# Nanobody mutations against a bacterial bAvd-like domain-containing protein

The target, a bAvd-like domain-containing protein: MNDLDIPIFKKTYELYKTFYAIRQTVPKQDRYALWQKCENMLLDIMEHIMIGGQVPKQQKLPFLEKASTEINMFRIFVRLAKDIKAIDTKKYILLQEHIDEIGRMLGGWIKSIKDGR

The starting nanobody, numbered sequentially along the chain: QVQLVESGGGLVQAGGSLRLSCAASGSTFDIKLMGWYRQAPGKQRDFLAVIGNKNTISYADSVKGRFTISRDNAKNTAYLQMNSLKVEDTAVYYCAAFTIAGLDEDYWGQGTQVTVSS

Co-folded model of the target and the binder:
């Protein structure tokens, strides 16, 4: 199996593209504060997922579990962005759909490693 | 497209040190990870170390404590400092770069020979 053909990398990239495209609609007061913090969190998630893909199986789990924790924190911050009206409900739902999918993929990958796959 | 050029290999006595460099050129903004690998004669290629843009680092257990990966983002260059070298470290050392758009396509240098004599 080719680890580099893992769908989670593509899904994480699509989340970043969606997140970045929304930036122009975020009010200026939130763009350089909350939204910038959200972007930094997303870049951390991407880096941990990518490292998890490149290290040997016995070294993957710490990076994947860190990414899982970070995606859950990102979920909370995206909800905050909606609650303060930095993004509208449509953008919120779109981001949460990506977040939910990546979370499920991380959970499945972590389970696979713990089961000895 | 990304091109990688390794340098710094050579012959060294056991217990010695070498510093490898990997200079990246081309579409370097797309690079998210850089790593070092090695292949000894008759062996499969082994992972050694990886470093991300936000300086997350991981090492293979076999080199932890002896090897240090670092990155100079201004120079688009990754380094591997190798201390306390052993004869079993003799191998061709490869630099690799990984992009999101190139997750299906890894970029590799041509390799640099490291020979550790007893």

Every structure and binding outcome here is a computed prediction, with no experimental measurement behind it.

## The CDR3 loop

The first mutant, I100T/L103V, comes out far behind the starting design in the prediction. Nanobody I100 lies against target Y13, M46 and M50, while L103 has no lasting contact. A small, polar threonine probably covers that hydrophobic patch less well, but the mutant cannot be placed reliably on the target, and neither mutation is tested alone. The starting design remains the incumbent, the best so far.

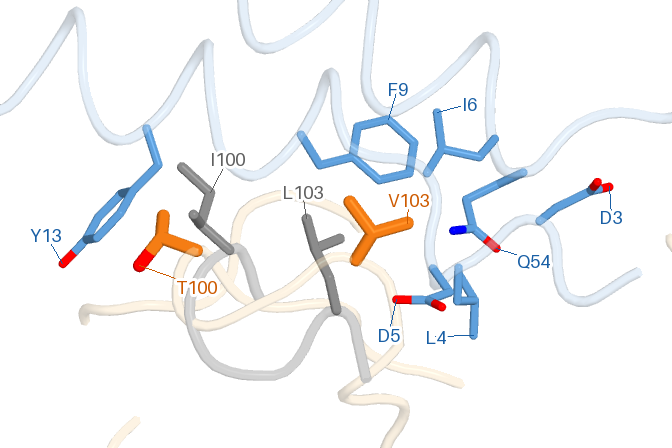
I100T/L103V laid onto the earlier design's pose near target L4, F9 and Y13, with old side chains gray, new ones orange and target residues blue. Throughout, dashed lines are the polar contacts of just the one model drawn; only those that persist from model to model count as bonds in the text.

T99P/D104I also falls far behind in the prediction, with no dependable model of the complex. The original T99 only grazes target M50, and D104 target L4, so lost contacts explain little. Proline may restrict the loop's shape unfavorably.

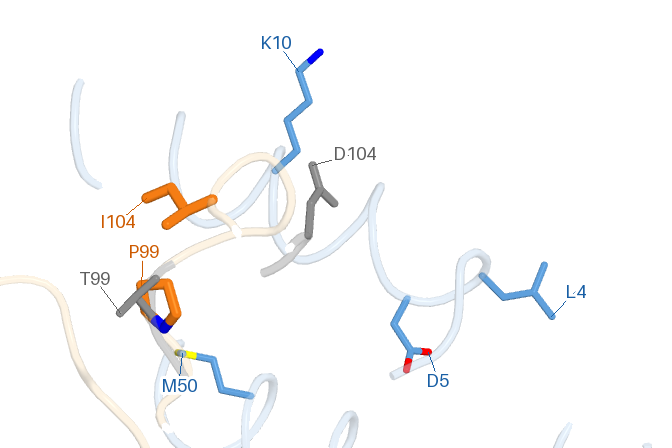
T99P/D104I with target L4, D5, K10 and M50.

## CDR1 and CDR2 along the target helices

The prediction puts S58F/D106Q far behind. In CDR2, the small S58 rests against target F63, whereas D106 in CDR3 hardly reaches target L4. A phenyl ring might crowd the space beside F63, though the mutant's placement is too uncertain to tell.

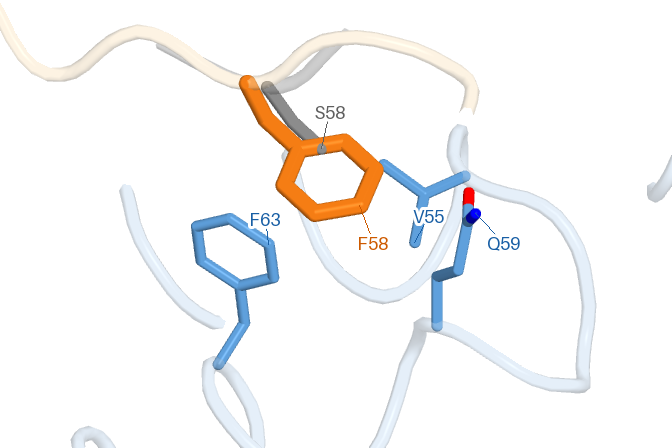
S58F with target V55, Q59 and F63.

T56N/F98I trails by a wide margin in the prediction and yields no trustworthy complex. T56 in CDR2 hydrogen-bonds to target E47 through both backbone and side chain, and fits against H48, I51 and F63. F98 in CDR3 leans on target Q54. Asparagine is still polar, but lacks threonine's branched shape and methyl group.

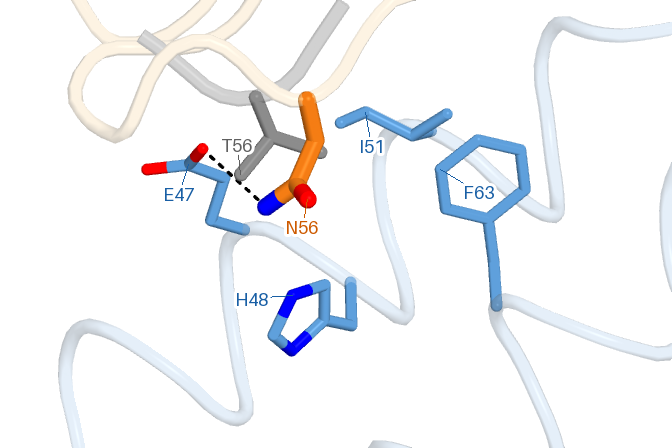
T56N with target E47, H48, I51 and F63.

K32R, in CDR1, comes out far behind in the prediction. K32 lies against target M50, and the mutant has no well-defined position on the target. Since the charge is unchanged, arginine's broader tip may be what fits poorly.

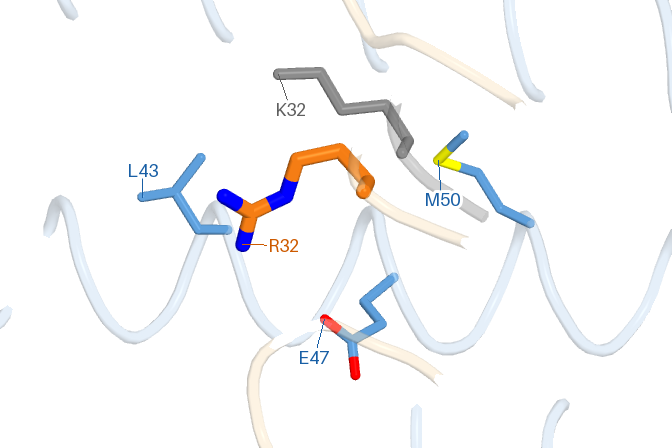
K32R with target L43, E47 and M50.

With N55I/I57V, the prediction again drops far behind the incumbent. These CDR2 residues only brush the target, N55 at E47 and I57 at F63. Such light contacts do not explain why the mutant lacks a reliable binding mode.

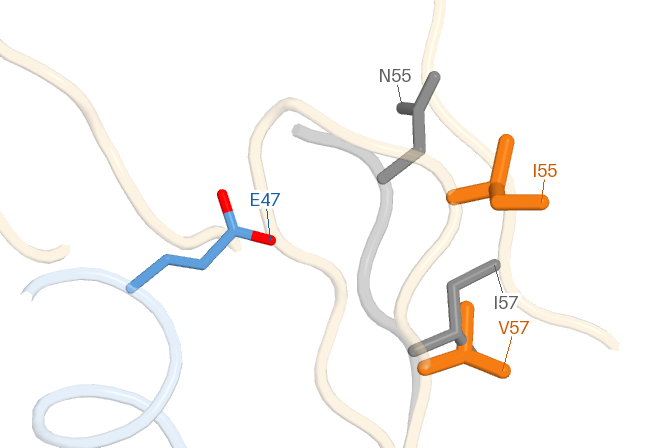
N55I/I57V with target E47.

N55I/Y59W lands far behind in the prediction too, its placement unresolved. Nanobody Y59 hydrogen-bonds to target Q59 through its backbone, which tryptophan could in principle also do. The shared N55I is a plausible culprit, since asparagine accommodates turn conformations that isoleucine resists, but it is never tested alone.

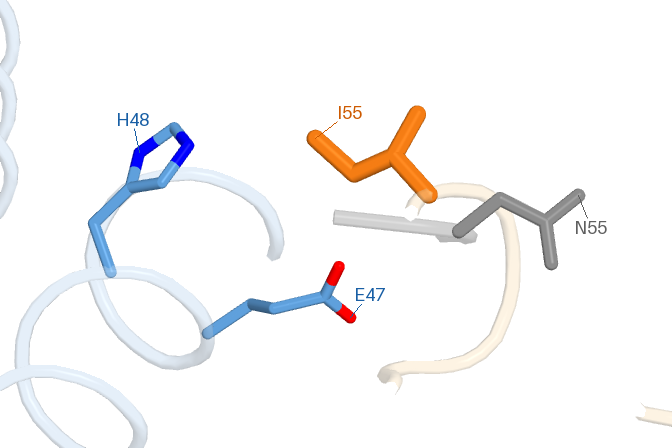
N55I laid onto the earlier design's pose, with target E47 and H48.

## CDR3 near target L4 and Q54

F98I by itself comes out behind in the prediction. The ring that leaned on target Q54 gives way to a side chain that branches next to the backbone, and the complex becomes uncertain. The setback is smaller than for T56N/F98I, suggesting that T56N carries a cost of its own.

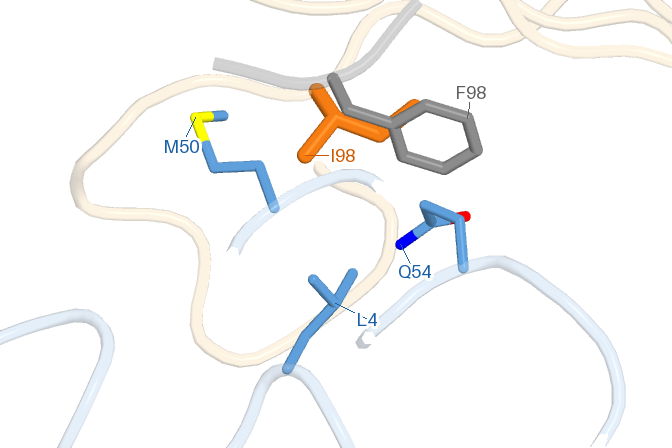
F98I with target L4, M50 and Q54.

L103P/E105F comes out far ahead in the prediction and becomes the incumbent. Position 103 has no stable contact before or after. E105 had none either, but F105 now rests on target L4, and nanobody A101 gains contact with target Y13. An aromatic ring suits a leucine neighbor better than a carboxylate does, and proline may steady the loop. Either or both could account for the gain.

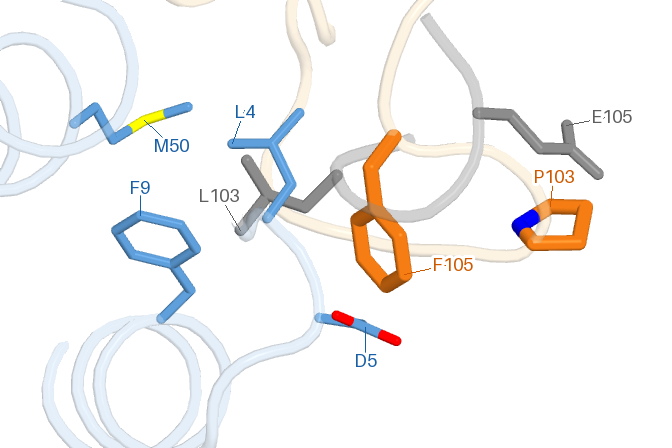
L103P/E105F with target L4, D5, F9 and M50.

On this new background, F98L comes out about level in the prediction and is not kept. F98 now touches target L4 and Q54, whereas leucine touches M50 and Q54, and nanobody I100 loses contact with target F9. The exchange seems roughly even, so an aromatic ring appears dispensable here.

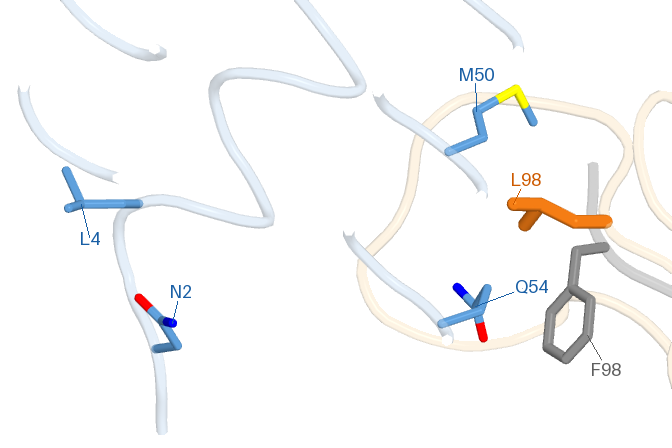
F98L with target N2, L4, M50 and Q54.

## Around target I51 and Q54

L33H/D106S falls far behind in the prediction, with no credible placement. L33 in CDR1 nestles against target M50, I51 and Q54, while D106 merely skims target L4. A polar histidine on this largely hydrophobic surface is the likelier problem, though the pair cannot be separated.

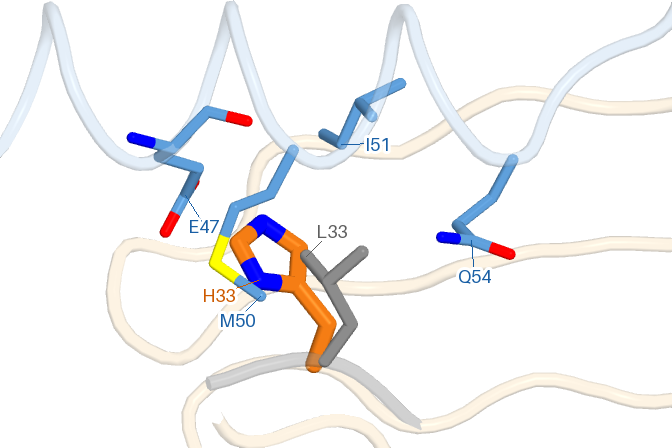
L33H laid onto the earlier design's pose, with target E47, M50, I51 and Q54.

The single mutation T56V ends up far behind in the prediction. Valine has almost threonine's shape, with a methyl in place of the hydroxyl. It still touches target E47 and I51, but both the side-chain and backbone hydrogen bonds to E47 disappear, along with the contact to F63. Nanobody K54 also loses target L43. The hydroxyl probably helps seat this whole stretch of CDR2.

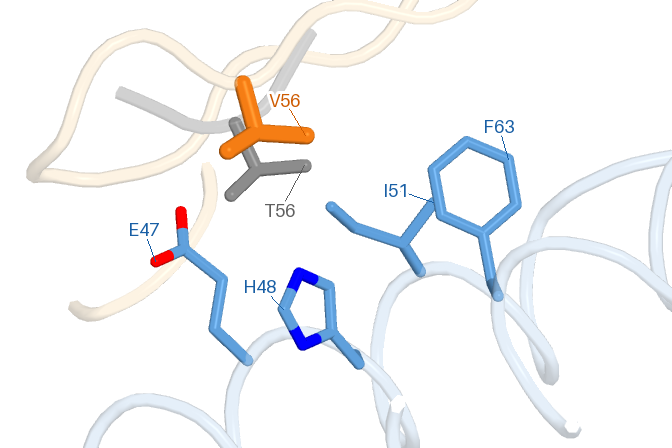
T56V with target E47, H48, I51 and F63.

For S58A/F98E, the prediction is far behind and the complex unresolved. In the incumbent, S58 touches target F63 and hydrogen-bonds to target Q59, and alanine has no hydroxyl to offer. Glutamate puts a charge where F98 met target L4 and Q54. Either change could be costly.

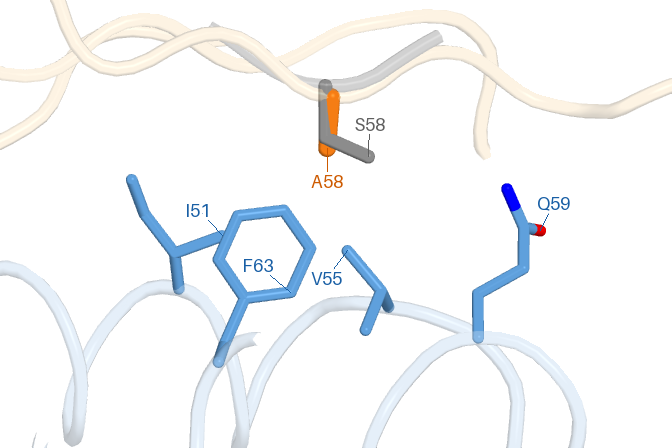
S58A with target I51, V55, Q59 and F63.

F98Q comes out ahead in the prediction and takes over as the incumbent. Where phenylalanine leaned on target L4 and Q54, glutamine lies along M50 and hydrogen-bonds to Q54. Nanobody D104 also gains a hydrogen bond to target Q54 and F105 settles against it, although I100 loses target F9 and M50. Leucine reached M50 without improving the outcome, so the neutral amide's pairing with Q54 is the likely advantage.

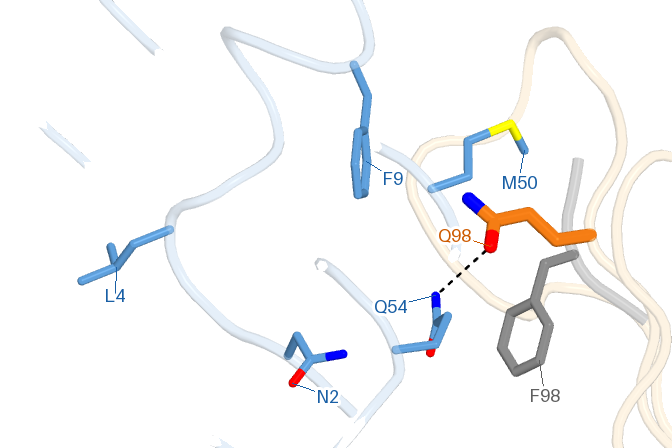
F98Q with target N2, L4, F9, M50 and Q54.

## CDR2 and CDR3 across the target face

The prediction places K54R/A101P ahead, and both mutations are carried forward. R54 keeps lysine's salt bridge to target D44, its backbone hydrogen bond to E47 and its contacts with L43, D44 and E47. The longer side chain adds a hydrogen bond to the backbone of target N40. Where A101 touched only target Y13, the proline ring meets F9, Y13, M46 and M50, a good match for a compact nonpolar group.

Elsewhere, T56 gains a hydrogen bond to target H48, and the G102 backbone gains one to target Q54. In exchange, N55 and D104 lose their hydrogen bonds to target E47 and Q54 respectively, and I100 leaves target M46. Both mutations add contacts, so neither can take sole credit.

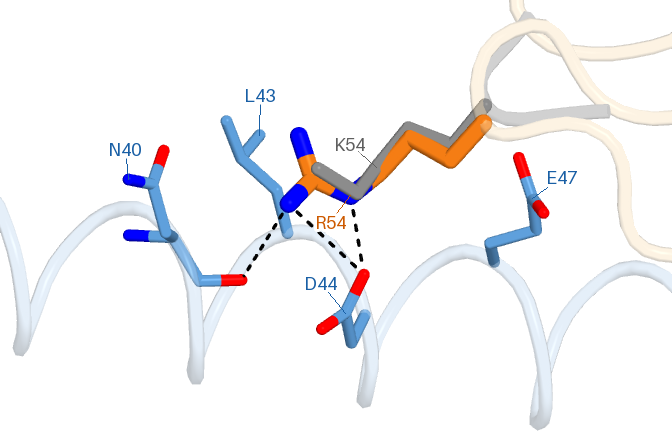
K54R with target N40, L43, D44 and E47.

T56L/Q98W comes out far behind in the prediction. L56 keeps the packing and the backbone bond to target E47, but forfeits the side-chain hydrogen bonds to E47 and H48. W98 leans on target Q54 without glutamine's hydrogen bond or M50 contact. Although F105 gains target F9, P101 loses target M46 and M50, and G102 loses its bond to Q54. Added bulk seems a poor substitute for these polar partnerships.

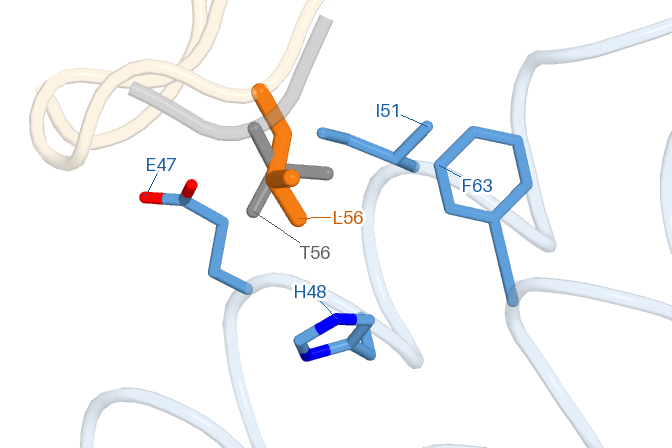
T56L with target E47, H48, I51 and F63.

R54I/P103S likewise finishes far behind in the prediction. Isoleucine retains the backbone bond to target E47 and touches D44 and E47, but loses the salt bridge, the N40 hydrogen bond and the L43 contact. P103, which by now rests on target F9, becomes a serine that only skims it and a few other residues. Lost charge pairing and a looser CDR3 may both contribute.

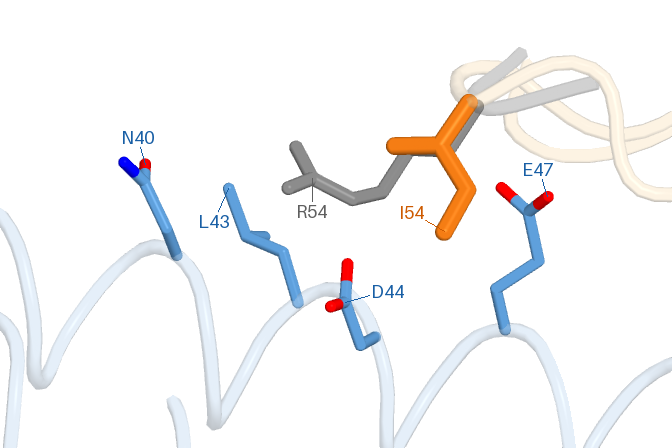
R54I with target N40, L43, D44 and E47.

S58P/D104L is far behind in the prediction. P58 touches more of the target than serine did, adding I51 and V55 to F63, yet nanobody T56 loses both hydrogen bonds and its packing against target E47. Position 104 only brushes target Q54 either way. Proline plausibly distorts CDR2, trading important polar contacts for less valuable nonpolar ones.

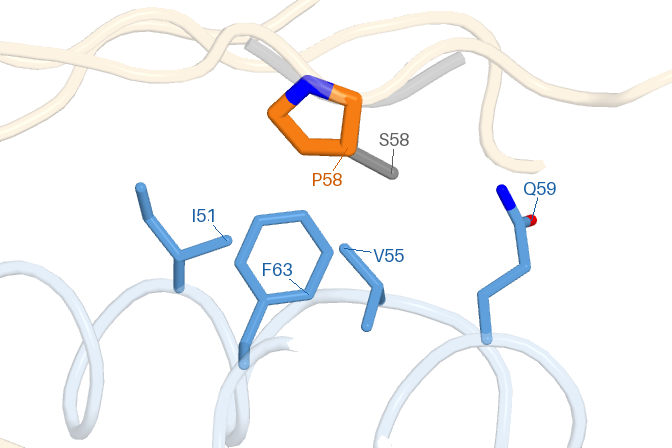
S58P with target I51, V55, Q59 and F63.

Y59Q/Q98S comes out behind in the prediction. The new glutamine at nanobody position 59 preserves the backbone hydrogen bond to target Q59. S98, however, loses the bond to target Q54 and scarcely reaches M50. Serine is probably too short, though a cost from removing the tyrosine cannot be excluded.

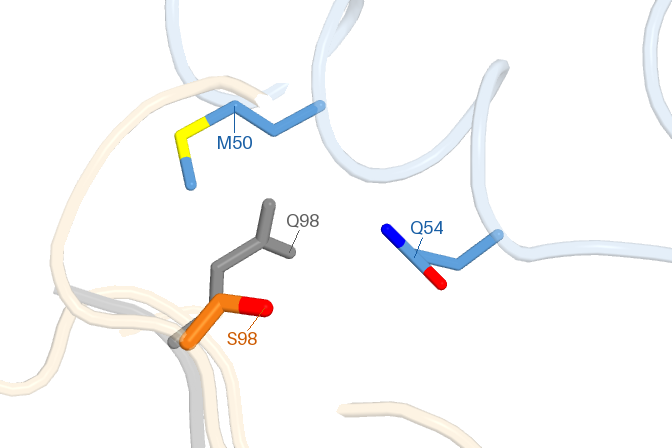
Q98S with target M50 and Q54.

## What this target wants from a binder

The best design carries K54R/F98Q/A101P/L103P/E105F and comes out far ahead of the start in the prediction, with a confidently modelled interface.

Its sequence is: QVQLVESGGGLVQAGGSLRLSCAASGSTFDIKLMGWYRQAPGKQRDFLAVIGNRNTISYADSVKGRFTISRDNAKNTAYLQMNSLKVEDTAVYYCAAQTIPGPDFDYWGQGTQVTVSS

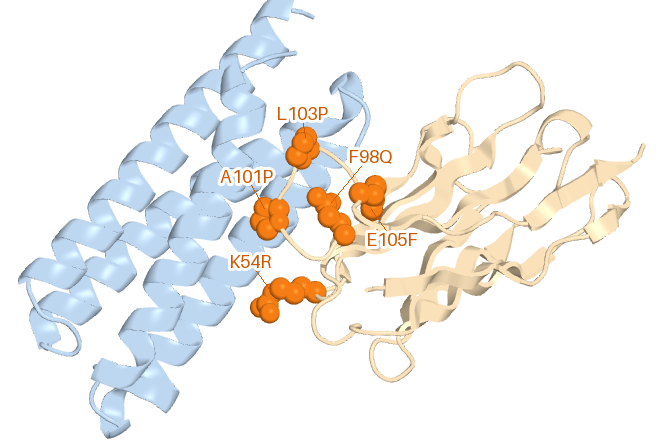
The final complex, with the target pale blue, the nanobody pale orange and side chains that differ from the start as orange spheres.

In CDR2, the predictions favor polar side chains matched to the target helix: a long, positive residue at 54 for target D44 and N40, and threonine at 56 for target E47 and H48. Backbone hydrogen bonds from N53, R54 and T56 converge on target E47. A small serine at 58 sits beside target F63, and the Y59 backbone pairs with target Q59.

In CDR3, they favor a neutral glutamine at 98, long enough to lie on target M50 and hydrogen-bond to Q54. The nonpolar I100, P101 and P103 together cover target F9, Y13, M46 and M50, while F105 and the G102 backbone meet target Q54. The two prolines and F105 arrived in paired mutations, so their individual worth is uncertain. K32 and L33 in CDR1, V50 in CDR2 and framework F47 complete the interface over target M50, I51, V55 and P56.

The clearest things to avoid, by these predictions, are removing the hydroxyl at 56, arginine at 32 and isoleucine at 98. Paired mutants also caution against losing the charge at 54, polar residues at 33 or 100, isoleucine at 55, and a bulky residue or proline at 58. Extra nonpolar contact is not favored when it costs the hydrogen bonds to target E47 and Q54.